The target is a YigZ family protein from a Christensenellaceae bacterium, and the sequence used here may be just one domain of it. The site combines an exposed strand, a glycine-containing loop and the neighbouring helices, which carry both hydrophobic and positively charged side chains. The binder is a minibinder of 91 residues. All structures and outcomes described here are predictions from a structural model, and none has been verified by measurement.

Target sequence: MQSNNAVKPYITILNSSAEEYIIQKSRFIGYAMPCNTEEEALSFIESKRKEHAQATHNCYAYVIGANAGIMRYSDDGEPQGTAGLPMMGVLQAKNLVNLCVVVTRYFGGILLGAGGLVRAYSRGCTLAVDSAKIITMQLCRRMVFDVPYPNWDRLKYFFNQDDRIILENEEYAAQVTAGILVKEEDAEAVLEAVQSLINDTPDYILSDSFVHYWSST

Starting binder sequence: HELTEEEEEDDEILYAANQWILRQLRRAIRVARTGESDGGSTARLSIDEDGNYVIRLTNPEGNENPITISPETLAARAEPSAEYEQRKAQQ

Predicted complex (target, then binder):
Amino acid sequence: MQSNNAVKPYITILNSSAEEYIIQKSRFIGYAMPCNTEEEALSFIESKRKEHAQATHNCYAYVIGANAGIMRYSDDGEPQGTAGLPMMGVLQAKNLVNLCVVVTRYFGGILLGAGGLVRAYSRGCTLAVDSAKIITMQLCRRMVFDVPYPNWDRLKYFFNQDDRIILENEEYAAQVTAGILVKEEDAEAVLEAVQSLINDTPDYILSDSFVHYWSST
Amino acid sequence: HELTEEEEEDDEILYAANQWILRQLRRAIRVARTGESDGGSTARLSIDEDGNYVIRLTNPEGNENPITISPETLAARAEPSAEYEQRKAQQ
């Protein structure tokens, strides 16, 4: 009996990032980092607080885990609900999980007011996560095909036009070795389409299921 | 002034973020009024010693995620949301 441990798709960021936003002489520096544990998020926050010990505020928001997530934020001395909470709102609006965002503020001498703070921290957070490249993580499989040259042009065209397929590599030798990435739910249908297209059963290796990002462009 | 595409995107995200916060507040009020949890998740509203609203979100696995917001900050969110809605209605 197969285990039903299917991982549900979730949206996160691919990279760490740093983005600066200046308004009314205040400088906001947004940092985003992918993380899978609260310990990783807290370590990142501490590193930014040490790096920016002289900053007026080091506010944060993080979400760990899909569905049953842990959501934590801090306004770090800003008025309650004007900094970390707007940042959490951005993460929730974008359905982001498994990341931490820190927005560091150097006060510029001009008060922004509660509405201005909400907007500035929302903007700092948004810049950071967008720069970190938002991606969908989901259950995938890889297929590696060993294809005779007479079949390759048709197969390559199919791999490049079909939205279910990412052609990851191709190597030319006695035959073409091609690797593709597909979503778990599409693997059987894609294999069947390949068999139909070349009117034969291809030489292939199919990986076990694994979690991998799928570009949401 | 017309908004740039970038400014329009920012307004949409700010509005959506604010709506998420208001949904949690409405959940907490509904639970307080009816006494019933929402499908294994719950939200509780309280007022802390500084007068802030505290919404405690509990997921089905029992993790509690508190949200704290001052009445002033909550009220400050209302005007931008109404302006966004009015602008979209005029387009």

In the starting design, the binder's first helix lies across the target's helices. Its Glu6, Asp10 and Asp11 form salt bridges with the target's Arg123 and Arg119, while its Ile13, Leu14, Ala17, Trp20 and Ile21 supply packing. The binder's third strand runs beside target residues Gly69 to Tyr73, and the start of its second helix meets the target loop at Gln80 to Thr82.

The first trial assesses P66D, and the variant is predicted to bind about as strongly as the starting design. Pro66, in the binder's third strand, only grazes the target's Arg72 and Tyr73. The aspartate likewise grazes Tyr73 and forms no salt bridge with Arg72, while a backbone hydrogen bond between binder Ser70 and target Gln80 is lost. The position appears to contribute little, and the starting design remains the running best.

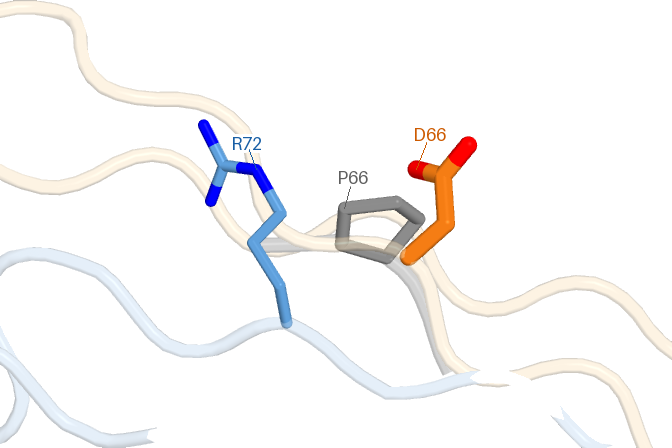
P66D is shown near the target's Arg72, with the old side chain in gray, the new one in orange and target residues in blue. Throughout, dashed lines are the polar contacts of just the one model drawn; the description keeps to bonds found in a majority of the models.

The I13D variant is predicted to bind the target worse. Ile13, on the binder's first helix, rests against the target's Val90 and Lys94, and with aspartate there the model cannot place the binder reliably. A nearby lysine might seem to invite an acid, but the isoleucine probably uses the hydrocarbon part of that side chain, and a charge beside Val90 would be costly to bury. The mutation is dropped.

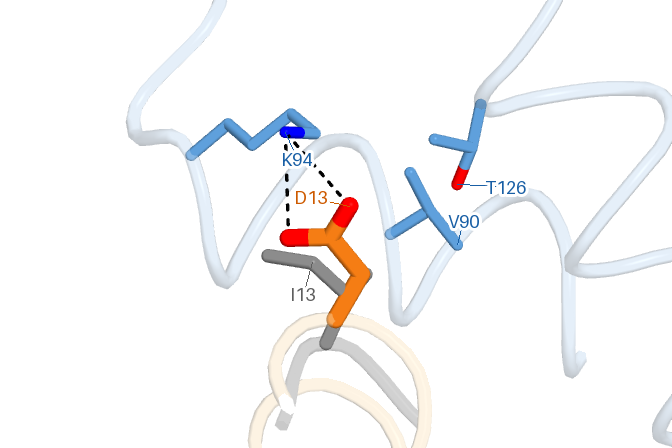
I13D is shown with the target's Val90, Lys94 and Thr126.

Introduced together, P66N+T73V give an improved predicted affinity. The binder's Asn66 just brushes the target's Tyr73, much as proline did. In the binder's second helix, Thr73 hydrogen-bonds to the backbone of target Gln80 and packs against Gly81 and Thr82, whereas valine keeps only the Gly81 contact. Binder Asn52 and Ser70 also lose their contacts with Gln80. These losses do not explain the gain, and neither mutation is tested alone, so the credit stays with the pair. Both are carried forward.

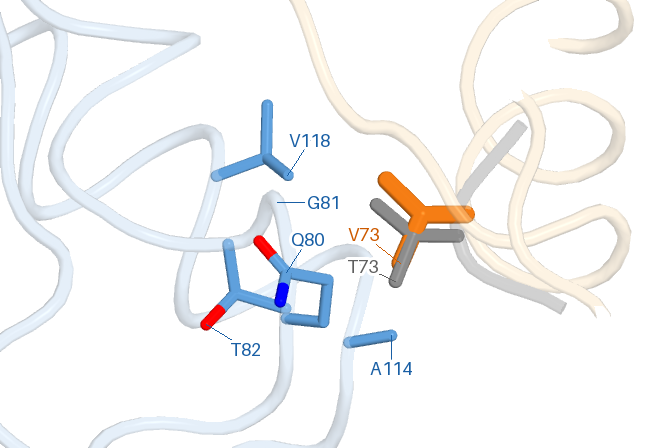
T73V is shown with the target's Gln80, Gly81, Thr82, Ala114 and Val118.

Computationally, the binder carrying N65V+N66A compares unfavorably with the running best. The binder's Asn65 hydrogen-bonds to the target's Arg72 and to the backbone of Gly69 and Met71, and it packs against Ile70 and Met71. Valine retains only the Met71 packing, while Ala66 stays as peripheral as the asparagine it replaces. Elsewhere, binder Val73 gains contact with target Thr82, and binder Arg77 bonds to the backbone of target Gly81. Giving up the polar network for so little packing may be the cost, although the two mutations cannot be separated. Neither is kept.

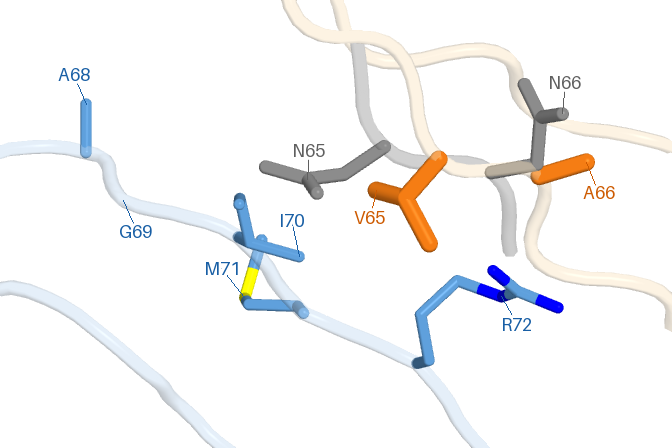
N65V+N66A is shown beside the target's Ala68, Gly69, Ile70, Met71 and Arg72.

Judged against the running best, the N63R variant's predicted hold on the target is looser. The binder's Asn63 sits at the fringe of the target's Gly69 and Ile70, and arginine reaches far enough to pack against Ile70. The added contact does not account for the result. One possibility is that a positive charge is unwelcome on a stretch of target that also carries Arg72. Asn63 stays.

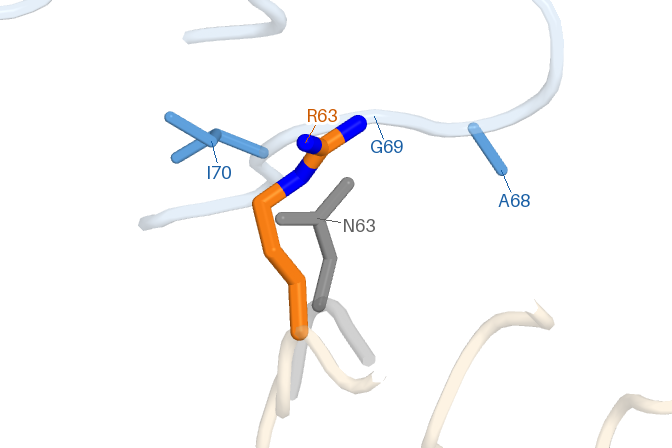
N63R is shown with the target's Ala68, Gly69 and Ile70.

Next to be assessed is N65L, and this variant is predicted to bind more strongly than the running best. Leucine gives up the hydrogen bonds of the binder's Asn65 and packs against both Met71 and Tyr73 of the target. Around it, binder Asn59 and Asn63 gain hydrogen bonds to the backbone of target Gly69, binder Asn52 returns to target Gln80, and binder Trp20 leaves Met71. The earlier valine also lacked the hydrogen bonds but did not reach Tyr73, which suggests that a nonpolar side chain pays here when it is long enough to span both residues. N65L joins the running best.

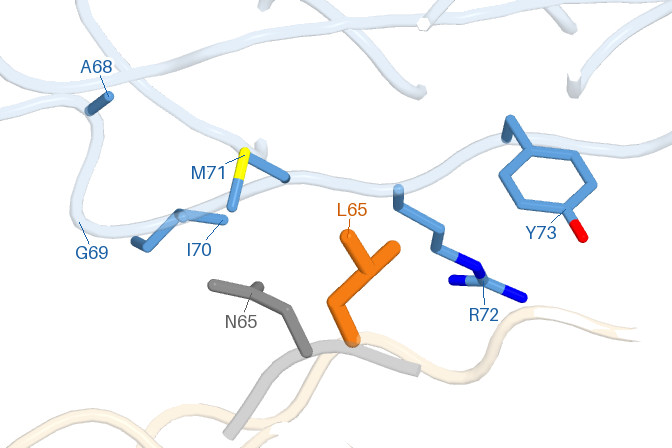
N65L is shown against the target segment from Ala68 to Tyr73, including Met71 and Arg72.

With W20Q, the binder is predicted to bind far worse. Trp20, on the binder's first helix, lies against the target's Met88 and Gln92, and the glutamine variant has no dependable modelled position on the target. A smaller, flexible, polar side chain presumably cannot replace the broad surface that the indole lays on this helix. The tryptophan is retained.

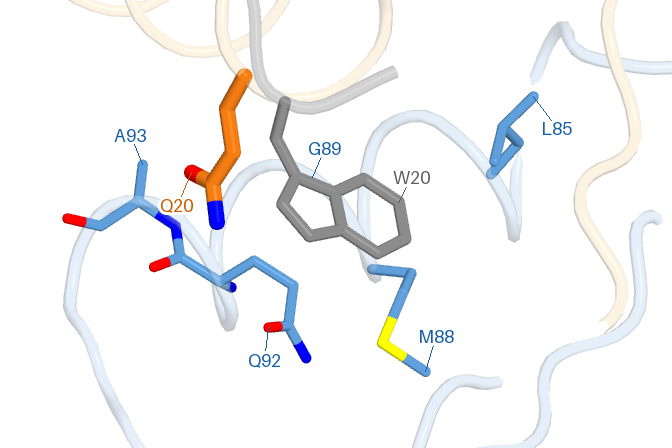
W20Q, laid onto the earlier design's pose, is shown with the target's Leu85, Met88, Gly89, Gln92 and Ala93.

The combination E6K+V73P gives a predicted affinity that is severely compromised. In the running best, binder Glu6 packs against and forms a salt bridge with target Arg123, and binder Val73 sits on target Gly81 and Thr82. The variant cannot be placed with confidence, so there are no new contacts to compare. Lysine would bring like charges together, and proline, lacking a backbone NH, could disturb the second helix where it meets the target loop. Either or both may be responsible, and both are discarded.

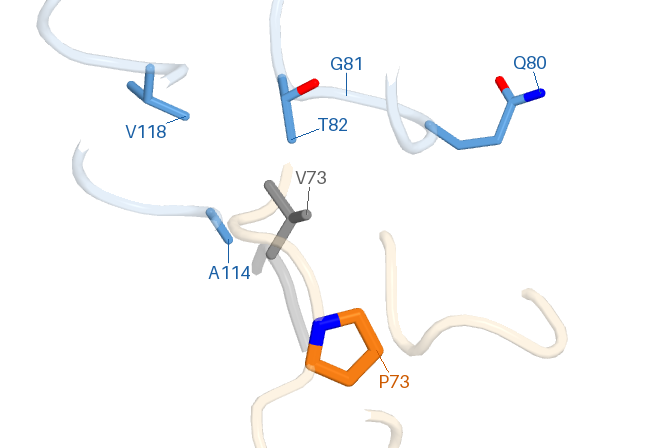
V73P, laid onto the earlier design's pose, is shown with the target's Gln80, Gly81, Thr82, Ala114 and Val118.

In the model, the binder carrying P80F compares favorably with the running best. Pro80, in the binder's second helix, has no consistent contact with the target, whereas phenylalanine packs against the target's Arg119. Binder Asp11 regains its salt bridge to that arginine, and binder Arg77 loses a hydrogen bond to the backbone of target Gly81. An aromatic ring is a good partner for an arginine side chain, and removing a proline may also help the helix. P80F is carried forward.

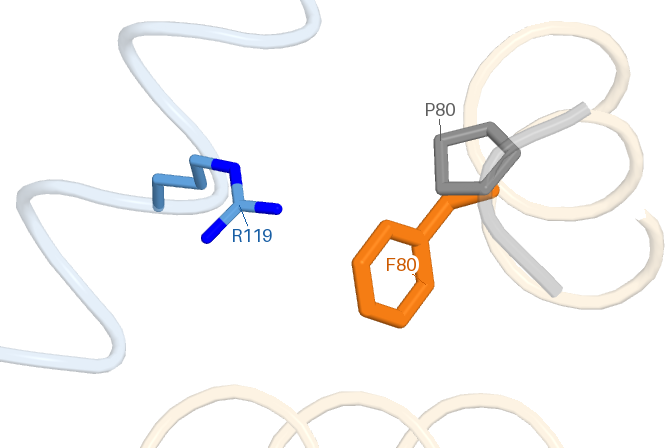
P80F is shown with the target's Arg119.

The E6Y variant's predicted grip is neither firmer nor looser than that of the running best. The binder's Glu6 has both packing and a salt bridge with the target's Arg123, and tyrosine makes only glancing contact. That salt bridge therefore seems dispensable, perhaps because binder Asp10 also pairs with Arg123. The loss of the glutamate is thus unlikely by itself to explain the E6K+V73P result, though a positive charge there could still be harmful. Glu6 stays.

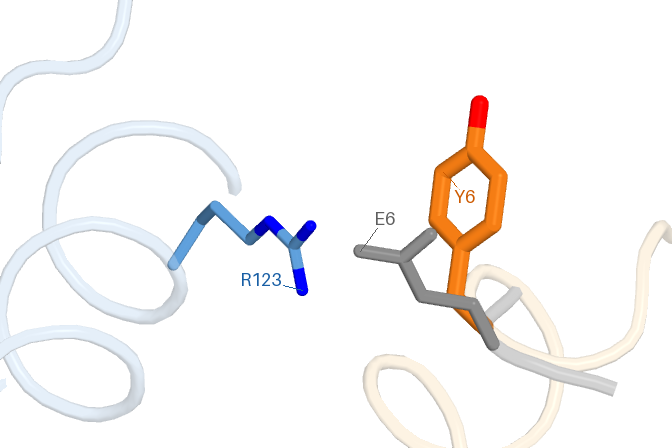
E6Y is shown with the target's Arg123.

When I13A is assessed, the variant is predicted to bind less strongly than the running best. Alanine is too short to maintain the packing of binder Ile13 against the target's Val90 and Lys94, and it makes no lasting contact. Since this mutation introduces no charge, it suggests that the hydrophobic bulk itself matters, which also fits the aspartate result. Ile13 is retained.

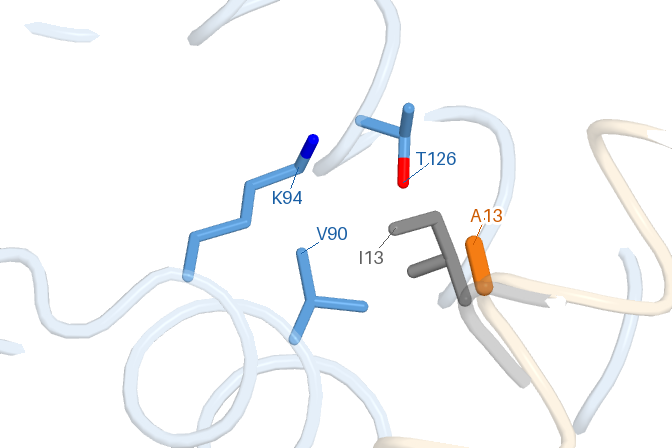
I13A is shown with the target's Val90, Lys94 and Thr126.

The L65S variant is expected to bind the target worse. At this binder position, serine hydrogen-bonds to the backbone of target Met71 and still packs against that residue, but it loses leucine's contact with target Tyr73. The surroundings shift too. Binder Trp20, Asn63 and Glu64 gain contacts with target Met71, Ile70 and Arg72, respectively, while binder Asn63 and Thr68 lose hydrogen bonds to target Gly69 and Gly81, and binder Glu6 stops packing against Arg123. Of the residues tried at position 65, only leucine packs against Tyr73, which plausibly explains its advantage. Leu65 stays.

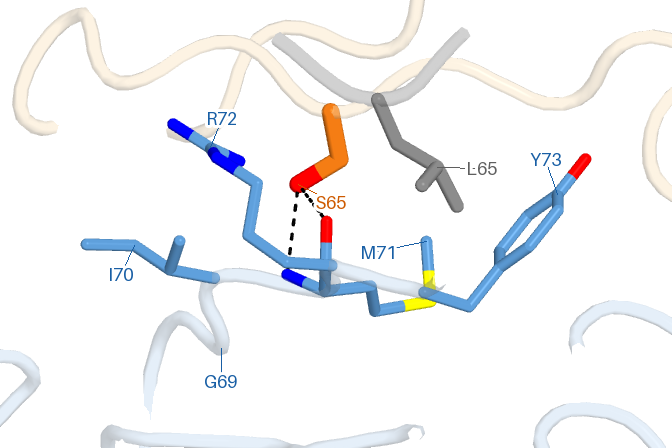
L65S is shown with the target's Gly69, Ile70, Met71, Arg72 and Tyr73.

Introduced into the binder, N63L lowers the predicted affinity. By this stage the binder's Asn63 packs against target Gly69 and hydrogen-bonds to its backbone. Leucine packs against Gly69 and Met71 and bonds to Gly69 through its own backbone, but binder Asn59 loses its hydrogen bond to that glycine. The extra packing apparently does not compensate for disturbing this polar edge of the interface, and the mutation is dropped.

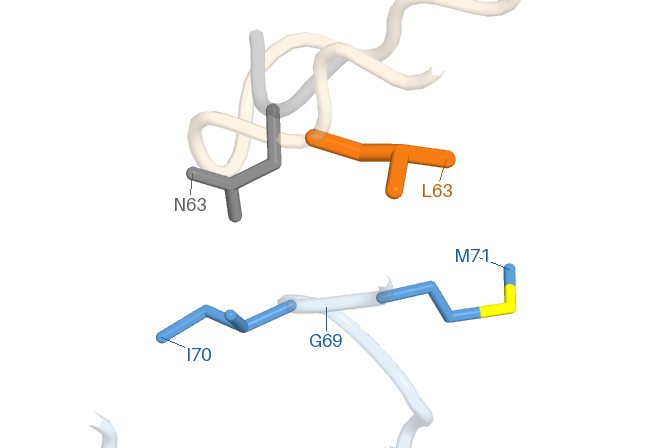
N63L is shown with the target's Gly69, Ile70 and Met71.

Computed binding for the R77M variant compares favorably with the running best. Arg77, in the binder's second helix, only skims the target's Pro86 and Val118, whereas methionine settles against Val118. Binder Ala17 gains packing with target Val90 and binder Glu72 with target Ala114, while binder Glu6 and Phe80 lose their packing against Arg123 and Arg119. A flexible, uncharged side chain probably suits this nonpolar patch better than arginine does, especially with the target's Arg119 nearby. R77M is carried forward.

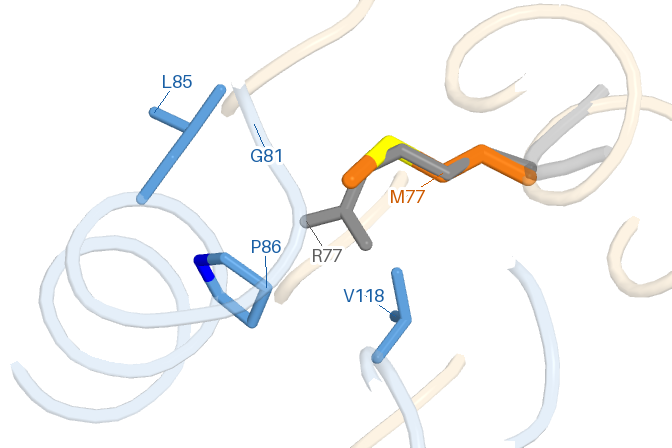
R77M is shown with the target's Gly81, Leu85, Pro86 and Val118.

Set against the running best, the N63E variant's predicted hold is about the same. Glutamate trades the hydrogen bond between binder Asn63 and target Gly69 for a salt bridge with target Arg72, and it packs against Gly69 and Ile70. One polar interaction seems to substitute for another. Taken with the arginine and leucine results, this suggests that the position prefers a neutral polar or acidic residue. Asn63 remains.

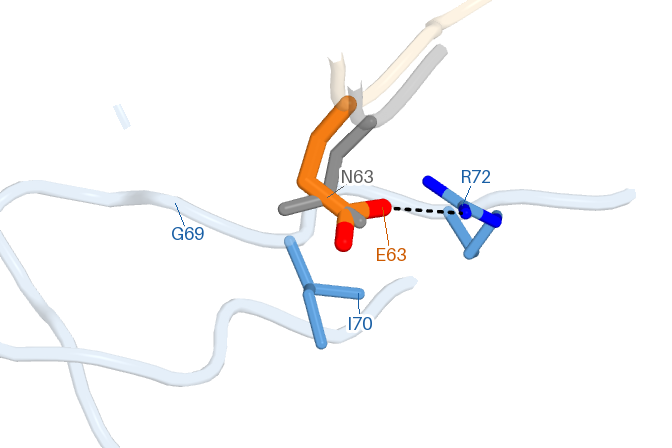
N63E is shown with the target's Gly69, Ile70 and Arg72.

Assessed for binding, the F80W variant is predicted to match the running best. With Met77 in place, the binder's Phe80 only brushes the target's Arg119, and tryptophan does no more. The salt bridge from binder Asp11 to Arg119 is lost without an evident penalty. The larger ring appears to find no additional surface, so Phe80 is kept.

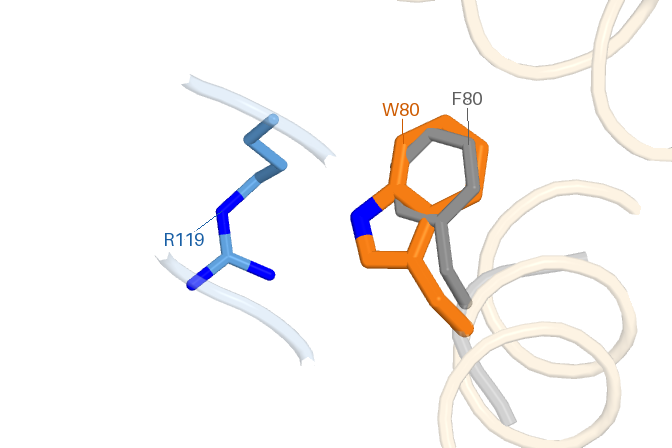
F80W is shown with the target's Arg119.

The best design overall carries N65L+P66N+T73V+R77M+P80F. It is predicted to bind far better than the starting design, and its interface is modelled with confidence.

Final binder sequence: HELTEEEEEDDEILYAANQWILRQLRRAIRVARTGESDGGSTARLSIDEDGNYVIRLTNPEGNELNITISPEVLAAMAEFSAEYEQRKAQQ

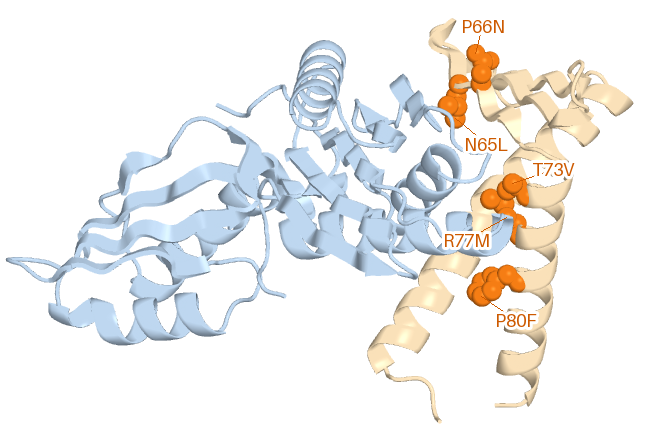
The whole final complex is shown with the target in pale blue, the binder in pale orange and the side chains that differ from the start as orange spheres.

The predictions favor a binder that covers this target's nonpolar patches with side chains of sufficient reach. On the binder's first helix, that means a bulky hydrophobic residue at position 13 against target Val90 and Lys94, and tryptophan at 20 against target Met88 and Gln92. Leucine at binder position 65 spans target Met71 and Tyr73, and methionine at 77 meets target Val118. An aromatic residue is favored over proline at binder position 80, although its contact with Arg119 ends up marginal. Valine at binder position 73 sits on target Gly81 and Thr82, but it is supported only in combination with Asn66. Binder Ile21, Ile67 and Ile69 against target Leu85, and the backbone hydrogen bonds of binder Thr68 and Ser70, complete the centre of the interface, though these positions are untested.

At the edges, the predictions favor asparagine or glutamate at binder position 63. Acidic binder residues complement the target's Arg119 and Arg123, but the salt bridges from Glu6 and Asp11 each appear expendable. The changes to avoid are small or charged residues at binder position 13, glutamine in place of Trp20, short side chains at 65, arginine or leucine at 63, arginine at 77, and the pairing of lysine at 6 with proline at 73.